Q: What is the target?

A: It is a DUF1292 domain-containing protein from Anaerosolibacter, or possibly one domain of it. The site spans strands rich in acidic residues and the loops beside them.

Q: The target sequence is: MKINKIREIEYLEESVEVTLDVEFDKDFTNRWELADPYILAVYTKGDDNCLDYVELLEQGMIVHGYEMNEDEMQQVSDFLDQYHVKEKIENGYKS

The starting binder is a nanobody: QVQLQESGGGLVQPGGSLRLSCIASGRIDSTANLGWFRQVPGKERTFVSGIKWATDKTYYVNSVKGRFTISRDRAKNTVYLQMNSLKPEDTAVYYCAASFIRYSVTYWGQGTQVTVSS

Predicted starting complex, target first:
């Protein structure tokens, strides 16, 4: 799994949704029949903007039978840290 | 746990309309996306339309865009699929699905048959 960039940051009433563009190798893409997969990372709003959960989505739906492993979760965490996403959210950065 | 019950399928002529309903029993939280998939015999289920429960953001496969409209009624815990300008290619079993993204789980209904034929 390779994370290319932040696709979008959307500020909702109770949360902040961060979508990440991802690439998978051919074997993975064929096995899971993926057309436009993305990572959704959801942060809490309030005094402490914490990462709440992360999921792989296909057209807004969970990829059935897929579970993100420790290495994939670490890649997501490392990307979010490298691009200072938590700090951007805390400062109200948008667009 | 959520249980999903579809209704509204049937036989209709080409160009006709049907409205599918999916009643969810149980709590639907703000992380849920609900939607419709369809399946023809010998093939896998394919995405038709989805709706984000919290915001009403909608998703459609290209082949139904402009003909099908998904909507929700929070008070009734119900999702609808309005299907207009039906074609024989729309013939399938239609399944309601609920993805609870925070919990990484999807629940499925039992399906309702839609047949578009002369």
């Amino acid at each position: 799994m390779k994370i290319n960039k932040i696709r979008e940051i959307e500020y909702l009433e109770e949360s902040v949704e961060v979508t990440l563009d991802v690439e998978f190798d051919k074997d993975f893409t064929n096995r899971w029949e993926l057309a436009d997969p993305y990572i959704l990372a959801v942060y809490t709003k309030g005094d402490d903007n914490c990462l709440d959960y992360v999921e792989l989505l296909e057209q807004g739906m969970i990829v059935h039978g897929y579970e993100m492993n420790e290495d994939e979760m670490q890649q997501v965490s490392d990307f979010l840290d490298q691009y200072h996403v938590k700090e951007k959210i805390e400062n109200g950065y948008k667009s | 746990q959520v249980q999903l019950q579809e209704s509204g399928g049937g036989l209709v002529q080409p160009g006709g309309s049907l409205r599918l309903s999916c009643i969810a029993s149980g709590r639907i939280d703000s992380t849920a996306n609900l939607g419709w998939f369809r399946q023809v015999p010998g093939k896998e289920r394919t995405f038709v339309s989805g709706i984000k429960w919290a915001t009403d953001k909608t998703y459609y496969v290209n082949s139904v865009k402009g003909r099908f409209t998904i909507s929700r009624d929070r008070a009734k815990n119900t999702v609808y699929l309005q299907m207009n300008s039906l074609k024989p290619e729309d013939t399938a079993v239609y399944y309601c699905a609920a993805s609870f993204i925070r919990y990484s789980v999807t629940y499925w209904g039992q399906g309702t048959q839609v047949t578009v034929s002369s």

How should I read the results?

A: Every structure and binding outcome here comes from computation, not measurement. Numbering is sequential along each chain, with no antibody scheme. Each design makes one swap in the incumbent, the best design so far, and is compared with it.

Q: What does T31N do in CDR1?

A: Predicted binding is essentially unchanged. Threonine rests against target Y53, while asparagine hydrogen-bonds to it, apparently an even trade. The starting design stays.

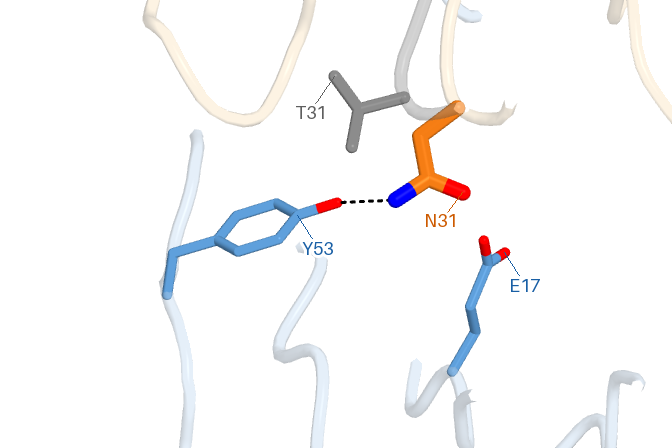
T31N is shown near target E17 and Y53, with the old side chain gray, the new one orange and target residues blue. Throughout, dashed lines are the polar contacts of just the one model drawn; the text follows the consensus of the predictions, so the two can differ.

Q: And I101N, in CDR3?

A: It is predicted to diminish binding greatly. Isoleucine lies against target Y53, E55, L57 and I62, whereas the asparagine design has no reliable pose. A polar amide probably suits this largely hydrophobic patch poorly.

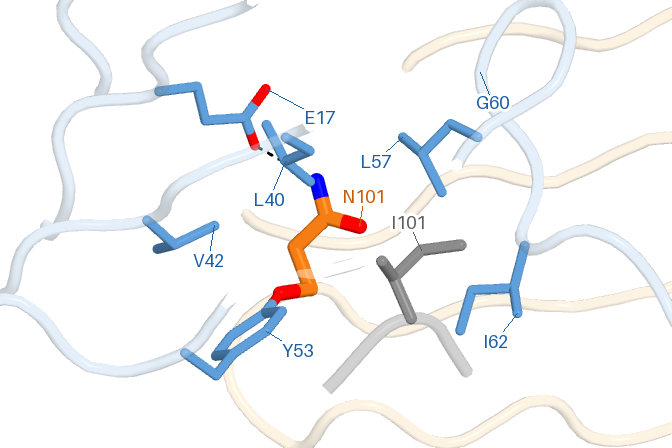
I101N is shown with target residues including L40, Y53, L57 and I62.

Q: What about V105L in the same loop?

A: The swap is predicted to be tolerated, without gain. Either side chain only grazes target I62, so valine stays.

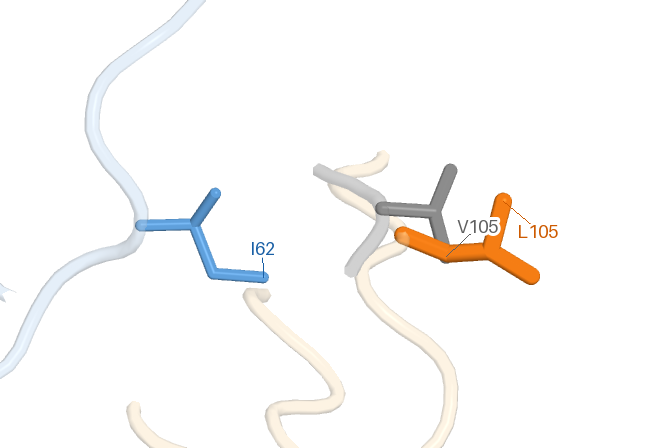
V105L is shown beside target I62.

Q: How does I101P fare?

A: This design is predicted to bind more tightly and becomes the incumbent. Proline keeps target E55 and L57, gives up Y53 and I62, and reaches L40; binder S99 also stops packing against target I62. The ring may fit the patch better or stiffen CDR3 in a useful shape.

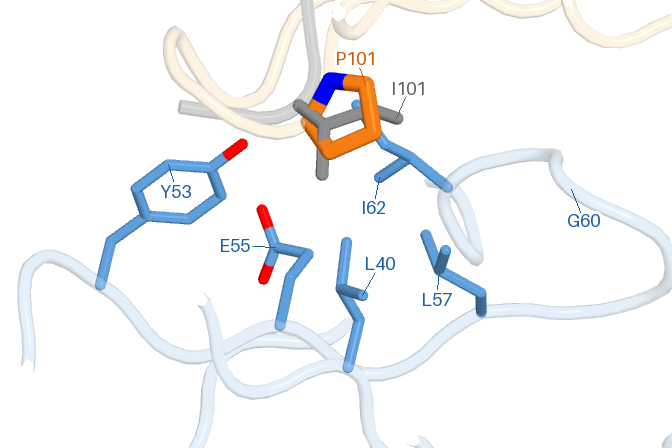
I101P is shown with target residues including L40, E55 and L57.

Q: What happens with N33T in CDR1?

A: The calculation favors it, and it is carried forward. Both residues touch target G60 and hydrogen-bond to its backbone, but threonine also meets target M61. Its methyl group plausibly adds nonpolar contact without sacrificing the bond.

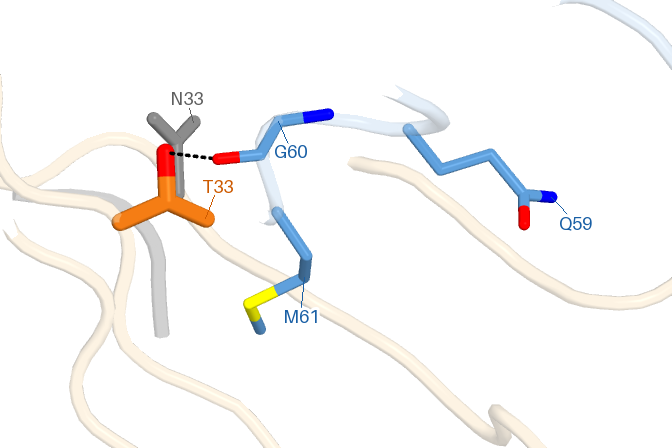
N33T is shown with target Q59, G60 and M61.

Q: And Y59L, in CDR2?

A: Predicted binding is weaker, so tyrosine stays. It covers target Q59 and G60, while leucine reaches only Q59. A flat ring seems to lie better along this loop than a branched chain.

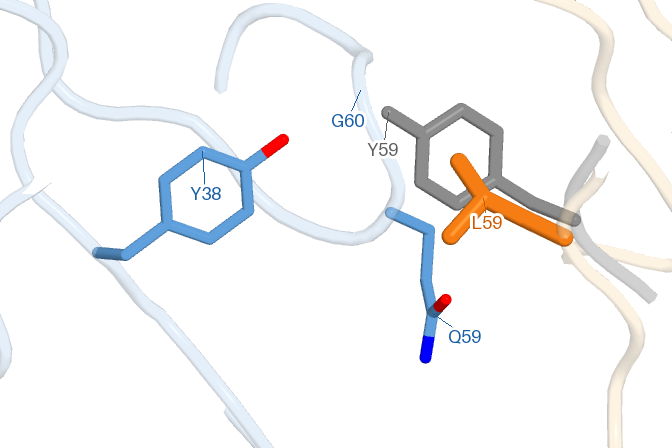
Y59L is shown with target Y38, Q59 and G60.

Q: What does S104K do in CDR3?

A: The calculation has no real preference, and serine remains. Its hydrogen bond to target E55 gives way to simple packing by lysine. Despite the opposite charges, no salt bridge appears.

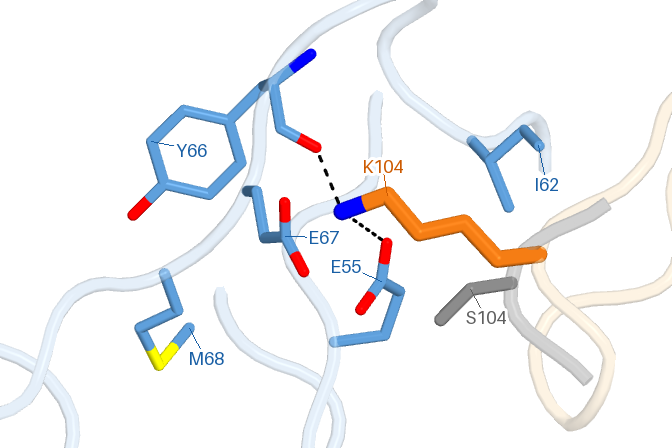
S104K is shown with target residues including E55, I62 and E67.

Q: How about G35Y in CDR1?

A: It is predicted to be severely damaging. Glycine just brushes target M61, and with tyrosine the binder cannot be placed with confidence. There is probably no room for the ring.

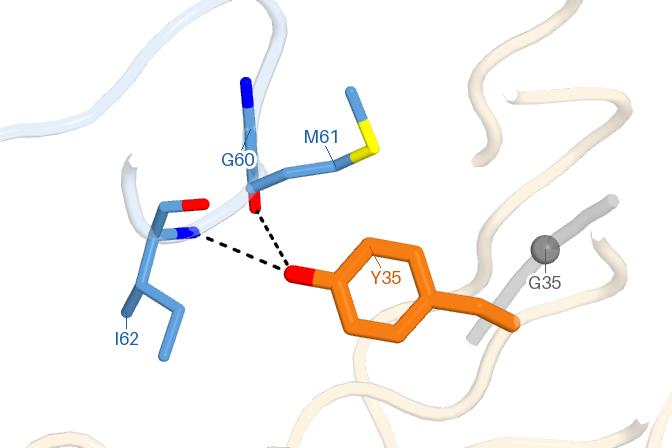
G35Y is shown with target G60, M61 and I62.

Q: What does T31N do on the present incumbent?

A: Here it is predicted to boost binding, and it is kept. Threonine by now both touches and hydrogen-bonds to target Y53. Asparagine bonds to target S15, E17 and Y53 and rests against V42. Its amide can both donate and accept hydrogen bonds, and the swaps at binder positions 101 and 33 may have positioned it to do so. A neutral swap can become useful in a new background.

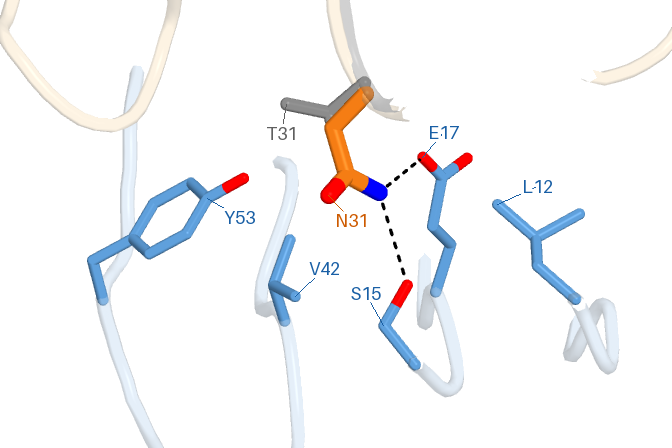
T31N is shown with target residues including S15, E17, V42 and Y53.

Q: And D56G in CDR2?

A: Predicted binding holds level, and the incumbent stands. Neither residue has a lasting contact with the target. Binder N31 loses touch with target V42, at no evident cost.

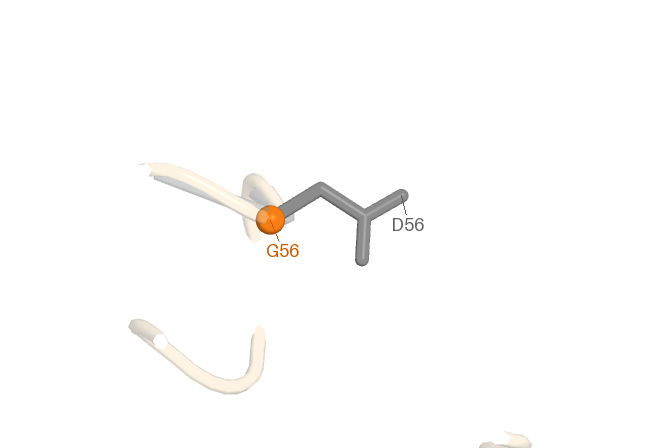
D56G is shown with no target residue near enough to draw.

Q: What comes of T106M in CDR3?

A: It is predicted to be neutral and is not kept. Threonine skims target I62, while methionine settles against both M61 and I62. Binder P101 also gains target I62, and binder N31 loses target V42. Added contact does not by itself ensure a predicted gain.

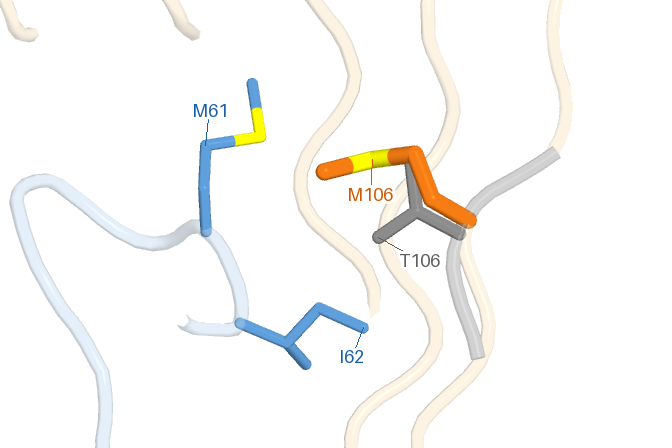
T106M is shown with target M61 and I62.

Q: How does G50L fare in CDR2?

A: The calculation strongly disfavors it. Glycine scarcely reaches target M61, and leucine presses against both Q59 and M61. However, binder F47 loses target M61, binder Y59 loses target G60, and binder N31 loses target V42. The added bulk probably pushes the target loop away from its existing partners.

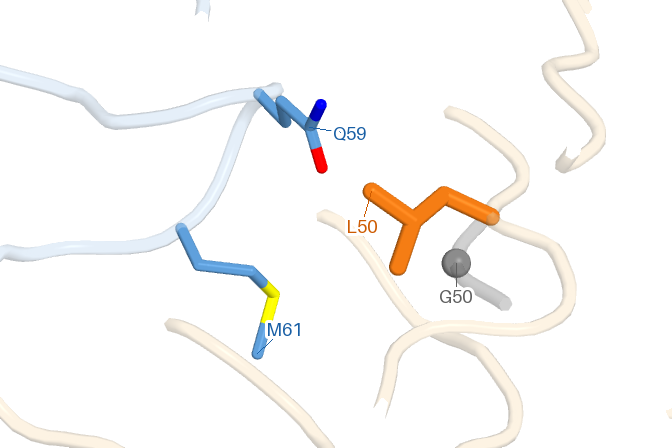
G50L is shown with target Q59 and M61.

Q: What about Y59F?

A: This design is predicted to bind about as tightly, so tyrosine remains. Phenylalanine keeps target Q59 and G60, though binder N31 slips off target V42. Set beside the leucine result, this suggests that the ring matters more than the hydroxyl.

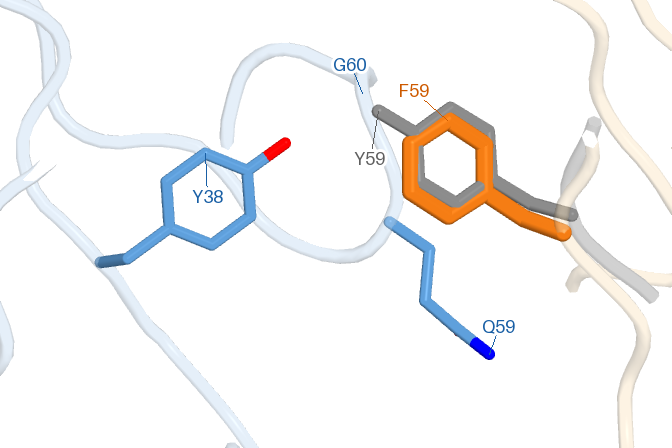
Y59F is shown with target Y38, Q59 and G60.

Q: And T55S, also in CDR2?

A: It is predicted to be tolerated, leaving the incumbent in place. Threonine leans on target L12, while serine only brushes target E10. The L12 contact appears to contribute little.

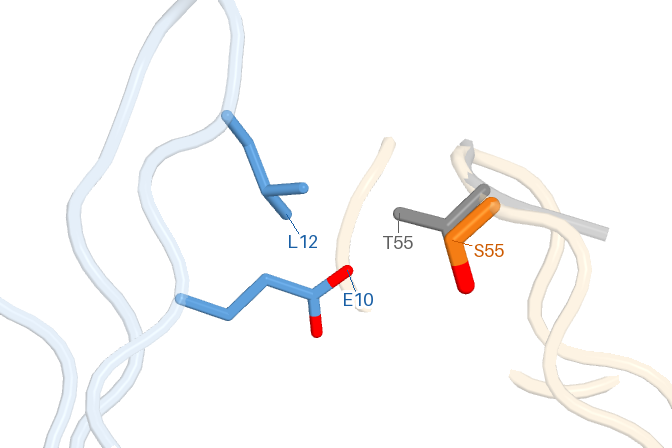
T55S is shown with target E10 and L12.

Q: What does P101V do?

A: The design is predicted to bind more weakly. Valine keeps target E55 and L57 but loses L40, and binder N31 loses its hydrogen bond to target S15 and its contact with V42. Since proline also beats isoleucine, its shape or rigidity probably counts beyond hydrophobicity alone.

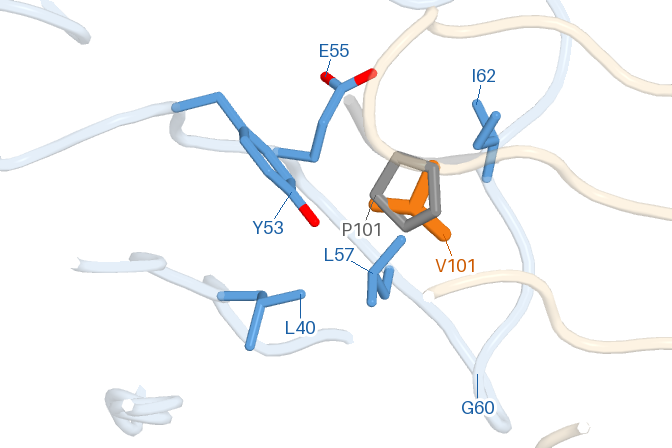
P101V is shown with target residues including L40, E55 and L57.

Q: How about G35M?

A: Predicted binding is far weaker. Methionine makes fuller contact with target M61 than glycine does, but binder T33 and F47 both lose that residue. Elsewhere, binder P101 gains target I62 and binder N31 loses target V42. As with tyrosine here, crowding is the likely cause.

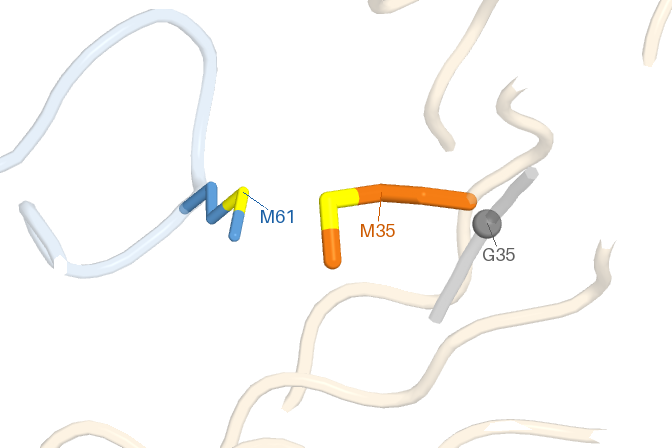
G35M is shown beside target M61.

Q: And S99Q in CDR3?

A: It is predicted to diminish binding sharply. Glutamine keeps serine's contact with target M61 and its hydrogen bond to the I62 backbone, and adds packing against I62. Those local contacts do not explain the drop. Binder N31, however, loses target V42 and its bond to target Y53, so the longer side chain may shift the binder.

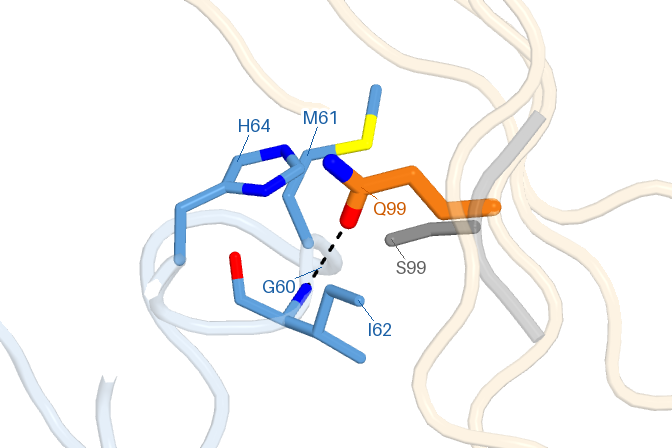
S99Q is shown with target G60, M61, I62 and H64.

Q: Which design comes out best overall?

A: The one carrying I101P, N33T and T31N. It is predicted to bind far more tightly than the start, with a confidently modelled interface.

Its sequence is: QVQLQESGGGLVQPGGSLRLSCIASGRIDSNATLGWFRQVPGKERTFVSGIKWATDKTYYVNSVKGRFTISRDRAKNTVYLQMNSLKPEDTAVYYCAASFPRYSVTYWGQGTQVTVSS

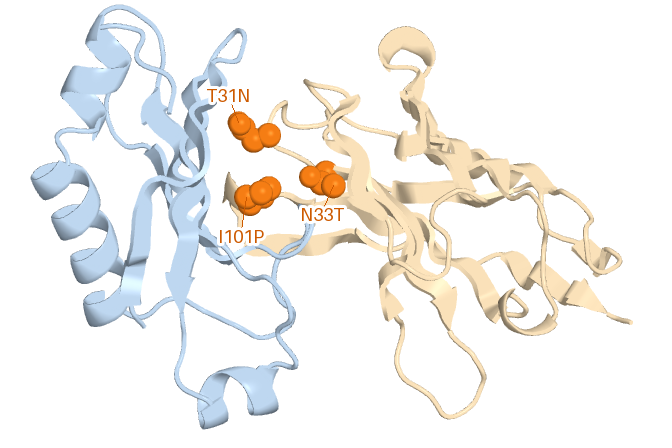
The final complex is shown with the target pale blue, the binder pale orange and the side chains changed from the start as orange spheres.

Q: What does this target want from a binder?

A: On the strands, the predictions favor proline at binder position 101, against target L40, E55 and L57. With P101 and T33 present, they favor asparagine at 31, bonding to target S15, E17 and Y53.

Along the target loop from Q59 to I62, they favor a binder with threonine at 33, an aromatic ring at 59 and a small serine at 99. Glycines at 35 and 50 seem to leave room for target M61 to meet framework F37 and F47.

Binder K52, K57 and R102 form modelled salt bridges with target E17, E8 and D52 respectively, so positive charge looks suitable there, though no swap tests it. The swaps at binder positions 55, 56, 104, 105 and 106 make little difference.

The predictions argue against bulk at 35, 50 and 99, leucine at 59, and valine or especially asparagine at 101.